Stepwise mutation of a minibinder against a putative enoyl-CoA hydratase

The target was the bacterial putative enoyl-CoA hydratase 1 (nodulation protein, N-related protein).

Target sequence: MKIFNGFDDIKAAVGKEIGASEWVEITQDRINRFAEATCDEQWIHVDQERAKRELPGGRTIAHGLLSLSLAPMFIRSVMGLKGLRNTLNYGADRIRYLSPVPAGSRIRGRITIAEAEDVPPEGLRVNYHMVIEIEGGQRPACVAELIALHYR

Starting binder sequence: SGFAELAVMFTLFALEDGDEDSYENQKRMDMEWFEEVLKEITIEEFLQEIRDYAREDDGEDVSEEEIEQVLDFVEEAYEEWLAEQ

The predicted pose of the binder on its target:
Amino acid sequence: MKIFNGFDDIKAAVGKEIGASEWVEITQDRINRFAEATCDEQWIHVDQERAKRELPGGRTIAHGLLSLSLAPMFIRSVMGLKGLRNTLNYGADRIRYLSPVPAGSRIRGRITIAEAEDVPPEGLRVNYHMVIEIEGGQRPACVAELIALHYR
Amino acid sequence: SGFAELAVMFTLFALEDGDEDSYENQKRMDMEWFEEVLKEITIEEFLQEIRDYAREDDGEDVSEEEIEQVLDFVEEAYEEWLAEQ
Repeated sequence: MKIFNGFDDIKAAVGKEIGASEWVEITQDRINRFAEATCDEQWIHVDQERAKRELPGGRTIAHGLLSLSLAPMFIRSVMGLKGLRNTLNYGADRIRYLSPVPAGSRIRGRITIAEAEDVPPEGLRVNYHMVIEIEGGQRPACVAELIALHYR
Repeated sequence: SGFAELAVMFTLFALEDGDEDSYENQKRMDMEWFEEVLKEITIEEFLQEIRDYAREDDGEDVSEEEIEQVLDFVEEAYEEWLAEQ
């Protein structure tokens, strides 16, 4: 974990990879809970018996949005910024889901600080480049730009 | 269309798995997609959408060689689908 003591430290790190999170297992139970919470219970996510017969690899797959939804945790696991009142997850850009995440797979977030800009009052807008990796996989599960607003 | 993006993602996943059941499962998914896709466009137009996916990518995520593998797979699935019509 890299600790930043202020906004200038973050700006100095623009263009650098700051780390990767620990691996997180994407269990069928987690997928089922996400499906219920989002009202997206398509068979490819939740029907294990049908997936055995009909999907490549024979396993259900996580929603792409489930993987993306872990981004705040991935960022918090690789960095800390002292002196904040709050952080807003303002948005995401250029989200690409490049590989399915089968149930039981482990994923992690690799984070680079892509941009940082002061925003009044007492805030910093940071664009994080995130690559969600699948353990043993050839391509990422997801690549995105994450936009955070950090306030003092 | 969303079908072209799904074809690229799932076909590459199936090819990397290397299992015969995975190939057959993906072929069957393609044939189900043909029932919807080919109502609106021709197979040549669908294959072109797949080719365009590589050109719309920033070149670091999916290669032209990977797209060619997808095209070959989809064409084989299409020939099987025609034989069943």

None of these binders was made or assayed, and all structures and effects on binding are computational predictions.

The first step, L12Y in binder helix 1, was predicted to weaken binding. L12 had rested against target R139. The tyrosine variant could not be placed reliably on the target, so its contacts offered no explanation, and the starting design remained the current lead.

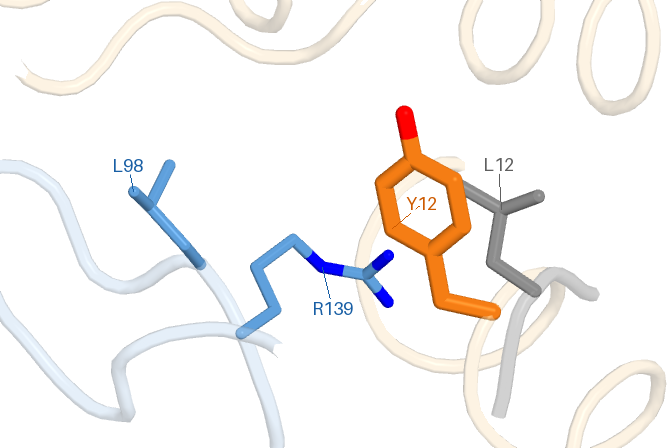
L12Y is shown with target L98 and R139, with the old side chain in gray, the new one in orange and target residues in blue. In every panel, a dashed line is a polar contact in that particular model; the discussion ignores those that don't recur across predictions.

R28N, in helix 2, was computed to be unfavorable and was dropped. R28 had only grazed target R53, and the variant's binding mode was uncertain, leaving the cause unclear.

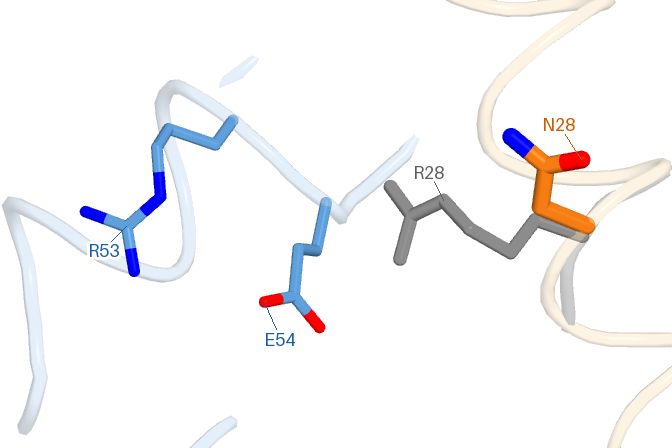
R28N is shown near target R53 and E54, with the variant laid onto the earlier design's pose.

S22Y, also in helix 2, was expected to hurt binding and was not kept. S22 had sat against target P56 and hydrogen-bonded to the backbone of target G57. No dependable pose emerged for the variant, although a bulky ring might fit poorly so close to this loop.

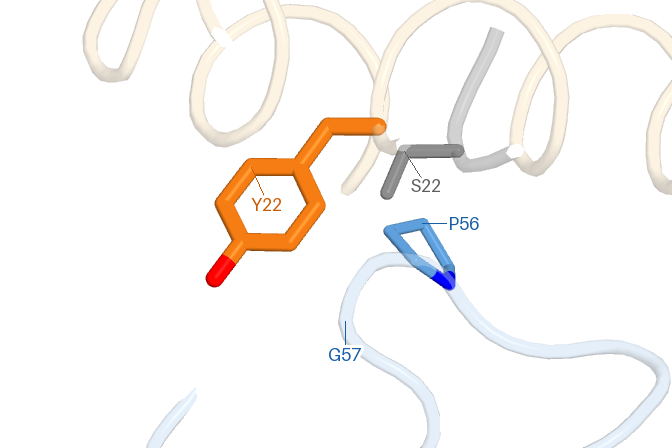
S22Y is shown beside target P56 and G57.

D61Y, in the loop between binder helices 3 and 4, was predicted to strengthen binding greatly. D61 had formed a salt bridge with target R96 and touched target L98. The tyrosine lay against target R96, L98, P140 and V143 and made a backbone hydrogen bond with target R139, while binder D57 picked up a salt bridge to R96. The ring probably suited this largely nonpolar patch better than a carboxylate did. This variant became the current lead.

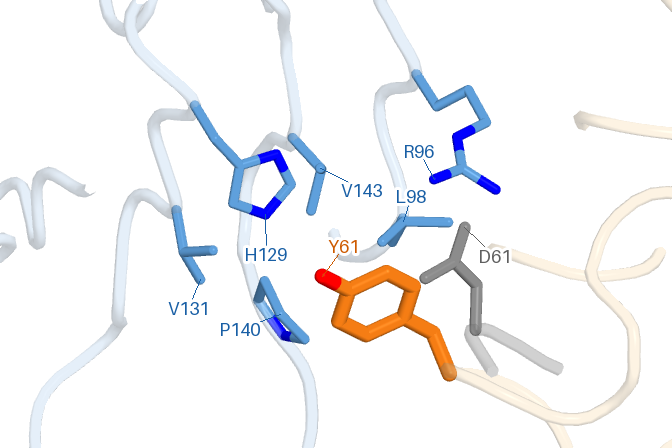
D61Y is shown among target R96, L98, H129, V131, P140 and V143.

On that background, F10A in helix 1 was computed to be strongly unfavorable and was discarded. F10 had packed against target I61 and P100. The variant had no reliable pose, but a methyl group presumably could not fill the space left by the ring.

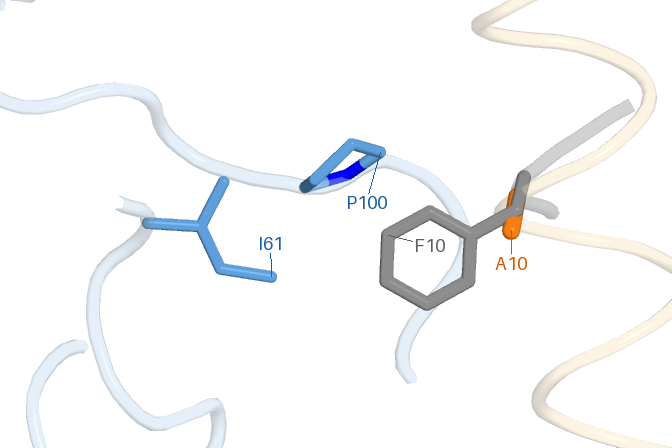
F10A is shown with target I61 and P100.

At the same position, F10Y was predicted to impair binding, so phenylalanine stayed. Tyrosine met the same target residues, I61 and P100, and the contacts therefore did not explain the loss. Its hydroxyl may have been poorly accommodated in nonpolar surroundings.

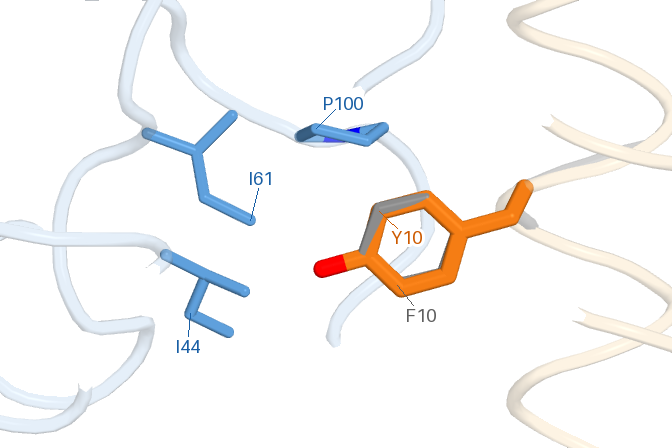
F10Y is shown with target I44, I61 and P100.

The next step combined F10H and D17P in helix 1, a pair expected to hurt binding badly. Histidine retained target I61 but lost P100, and proline made no stable contact where D17 had brushed target G57. Binder F13, A14 and E16 lost their interactions with target P102, P56 and R139, respectively, although binder Y53 gained a hydrogen bond to the target Y97 backbone and binder E60 a salt bridge to target R96. The smaller, more polar ring, a helix disturbed by proline, or both could have been responsible. Neither mutation was kept.

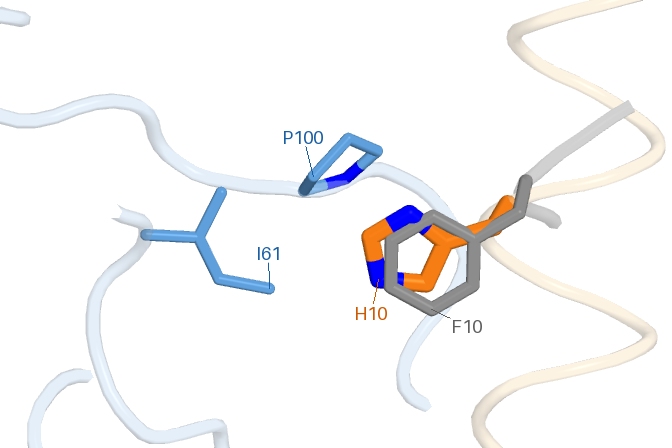
F10H is shown with target I61 and P100.

S22V was predicted to weaken binding substantially and was set aside. Valine still touched target P56 but lacked the hydrogen bond to target G57. Binder A14 also lost target P56, and binder N25 lost both its packing and its hydrogen bond with target L55. Exchanging the small hydroxyl side chain for a branched one appeared to loosen the fit along this loop.

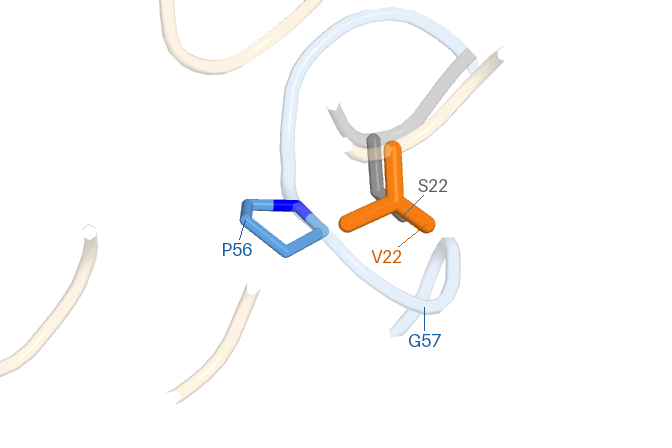
S22V is shown beside target P56 and G57.

M29W, in helix 2, was computed to be unfavorable, leaving the current lead unchanged. Tryptophan preserved the methionine's contact with target L55 and reached target I44, while binder Y53 hydrogen-bonded to the target Y97 backbone. These additions did not account for the result, though the rigid indole may have been harder to accommodate.

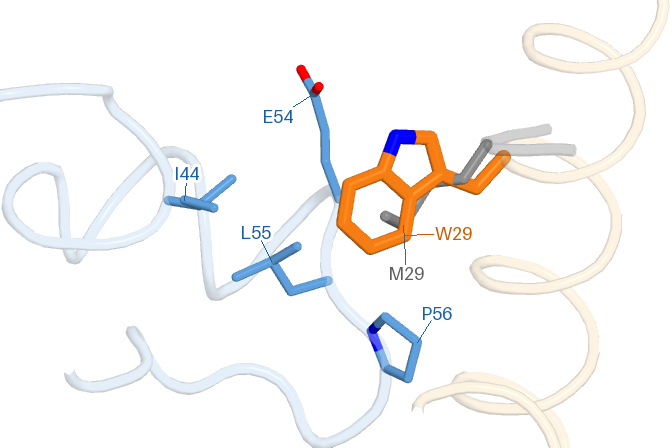
M29W is shown with target I44, E54, L55 and P56.

Together, M9Q and L12Y in helix 1 were predicted to impair binding severely. M9 had lain along target Y97, L98, S99 and P100; glutamine hydrogen-bonded to the Y97 backbone but packed against only Y97 and L98. Y12, like leucine, touched target R139. Binder F10 traded target P100 for L55 and P56, and binder Y53 bonded to the target Y97 backbone. Reduced nonpolar cover of P100 may have mattered, but L12Y had been unfavorable alone, so the loss could not be assigned solely to M9Q. Both were dropped.

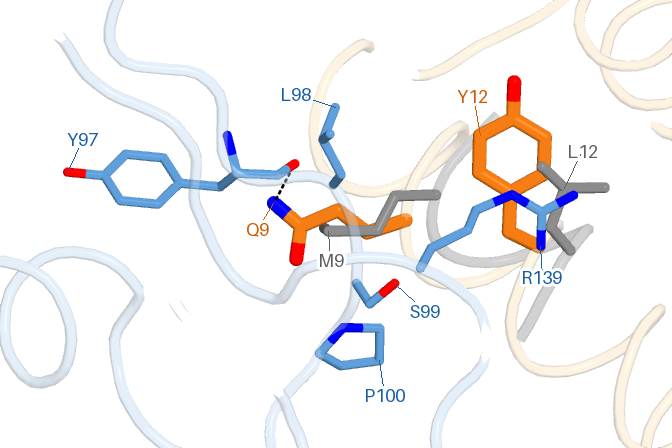
M9Q and L12Y are shown with target Y97, L98, S99, P100 and R139.

S22G with N25R, both in helix 2, was expected to hurt binding and was not carried forward. Glycine lost the hydrogen bond to target G57 and scarcely reached target P56. N25 had packed against target E54, L55 and P56 and hydrogen-bonded to the target backbone at R53 and L55. Arginine kept these contacts, except that packing replaced the bond to R53. Either missing hydrogen bond could have contributed.

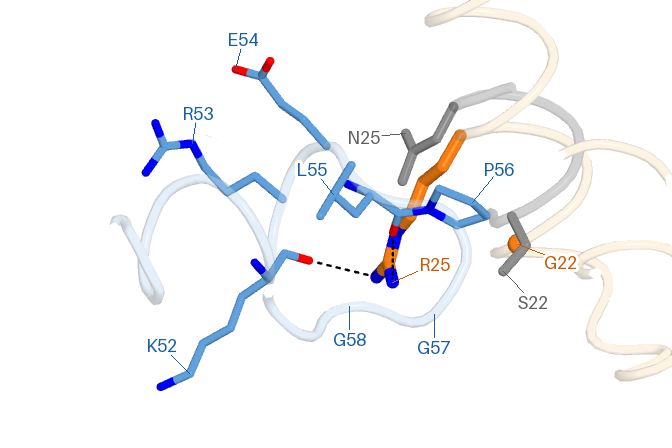
S22G and N25R are shown along target residues K52 to G58.

D17L, in helix 1, was predicted to improve binding. Whereas aspartate had only skimmed target G57, leucine settled against target P56, plausibly extending the nonpolar cover that binder F13 and A14 gave this proline. The current lead now carried D17L and D61Y.

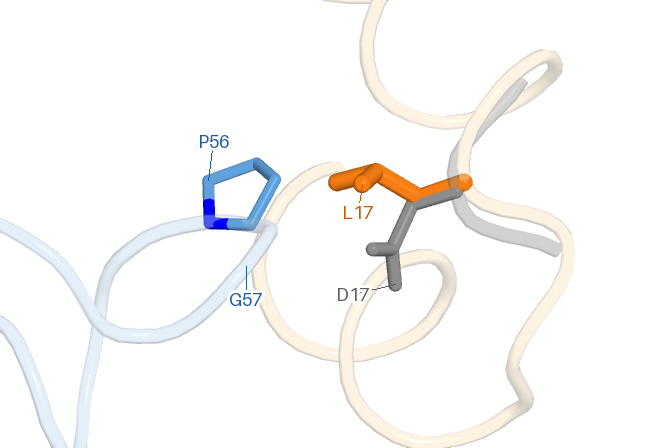
D17L is shown beside target P56 and G57.

N25R alone was computed to be roughly neutral and was not adopted. Arginine retained the asparagine's contacts, adding packing against target R53 and a hydrogen bond to the target K52 backbone without evident benefit. This suggested that S22G had caused the earlier pair's loss, although the backgrounds differed.

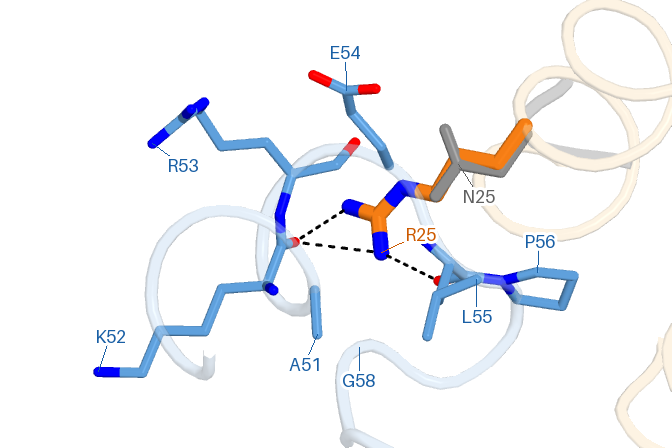
N25R is shown with target K52, R53, E54, L55 and P56.

F10W combined with M29N was expected to leave binding about the same, and the current lead stood. Tryptophan kept target I61 and P100 and extended to target L55 and P56. M29 had packed against those last two residues, whereas asparagine only grazed target E54 and P56. Binder Y53 replaced Y61 against target R96, and binder E32 no longer lay near the like-charged target E54. Gains and losses may have canceled, but neither mutation was examined alone.

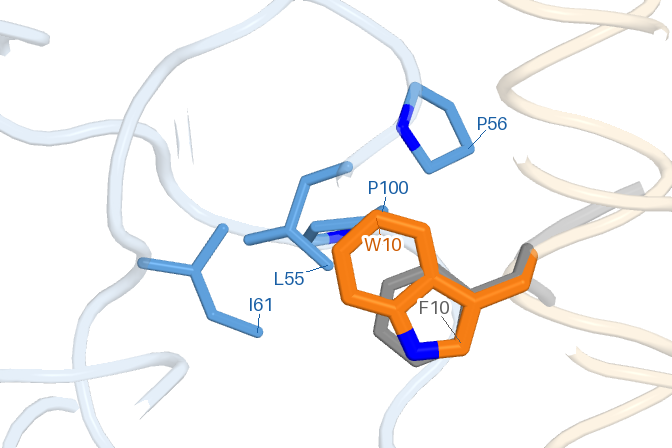
F10W is shown with target L55, P56, I61 and P100.

L12K was predicted to weaken binding and was rejected. Lysine still lay against target R139 but brought a positive charge close to it, probably causing repulsion. Binder M29 also lost target P56, and binder Y61 lost target R96.

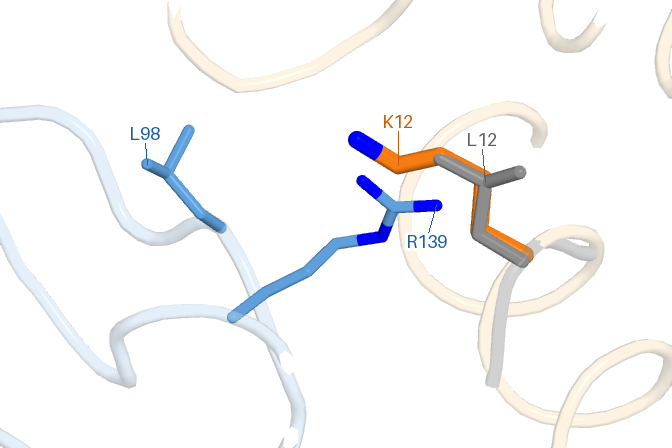
L12K is shown with target L98 and R139.

Q26M in helix 2 and D58I in helix 3 were together computed to be favorable. Methionine packed against target P56, which glutamine had barely reached. D58, salt-bridged to target R94 and R96 in the starting design, had no persistent contact in the current lead, whereas isoleucine rested on target R96 and L98. Binder D57 exchanged its salt bridge with R96 for a backbone hydrogen bond, and binder Y61 no longer touched that arginine. Added nonpolar packing at either site could explain the gain, and both mutations were kept.

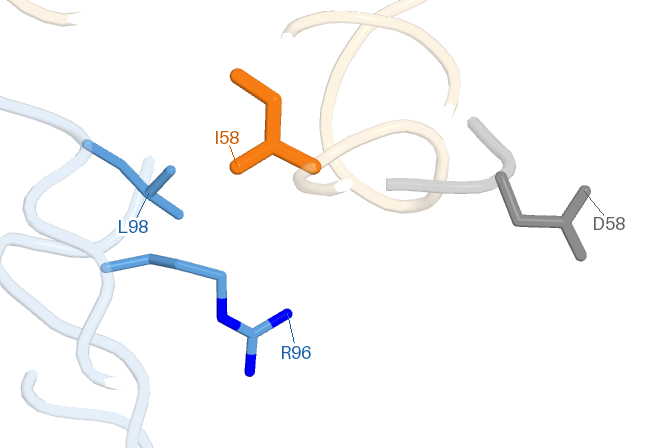
D58I is shown with target R96 and L98, with the old binder laid onto the new pose.

The best design overall carried D17L, Q26M, D58I and D61Y. It was predicted to bind far better than the starting design, and its interface was modelled with confidence.

Final binder sequence: SGFAELAVMFTLFALELGDEDSYENMKRMDMEWFEEVLKEITIEEFLQEIRDYAREDIGEYVSEEEIEQVLDFVEEAYEEWLAEQ

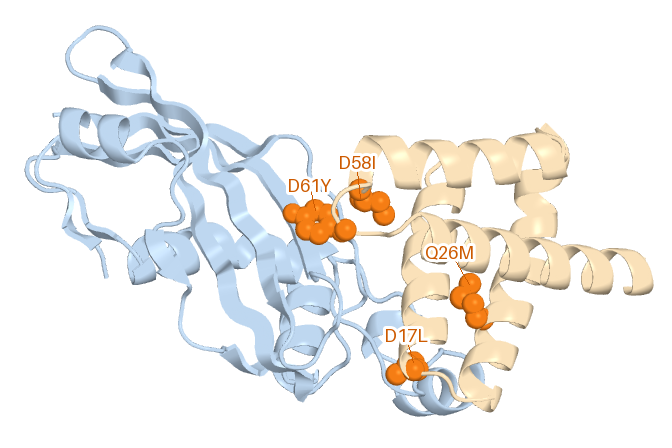
The final complex is shown with the target in pale blue, the binder in pale orange and the side chains that differ from the start as orange spheres.

Overall, the predictions favored nonpolar cover of the target's loops. The largest single gain came from tyrosine at binder position 61, facing target L98, P140 and V143. Leucine at 17 helped against target P56, and methionine at 26 and isoleucine at 58 helped as a pair, beside target P56 and L98, respectively. Binder M9, F10 and F13 covered target P100, with phenylalanine preferred at 10 and tryptophan tolerated there alongside M29N. Among polar residues, the predictions favored a small, hydrogen-bonding serine at binder position 22 and accepted asparagine or arginine at 25, both bonded to the target backbone. They disfavored alanine or tyrosine at 10, lysine or tyrosine in place of L12 beside target R139, any tested replacement of S22, asparagine at 28 and tryptophan at 29. Extra contacts alone did not ensure better predicted binding.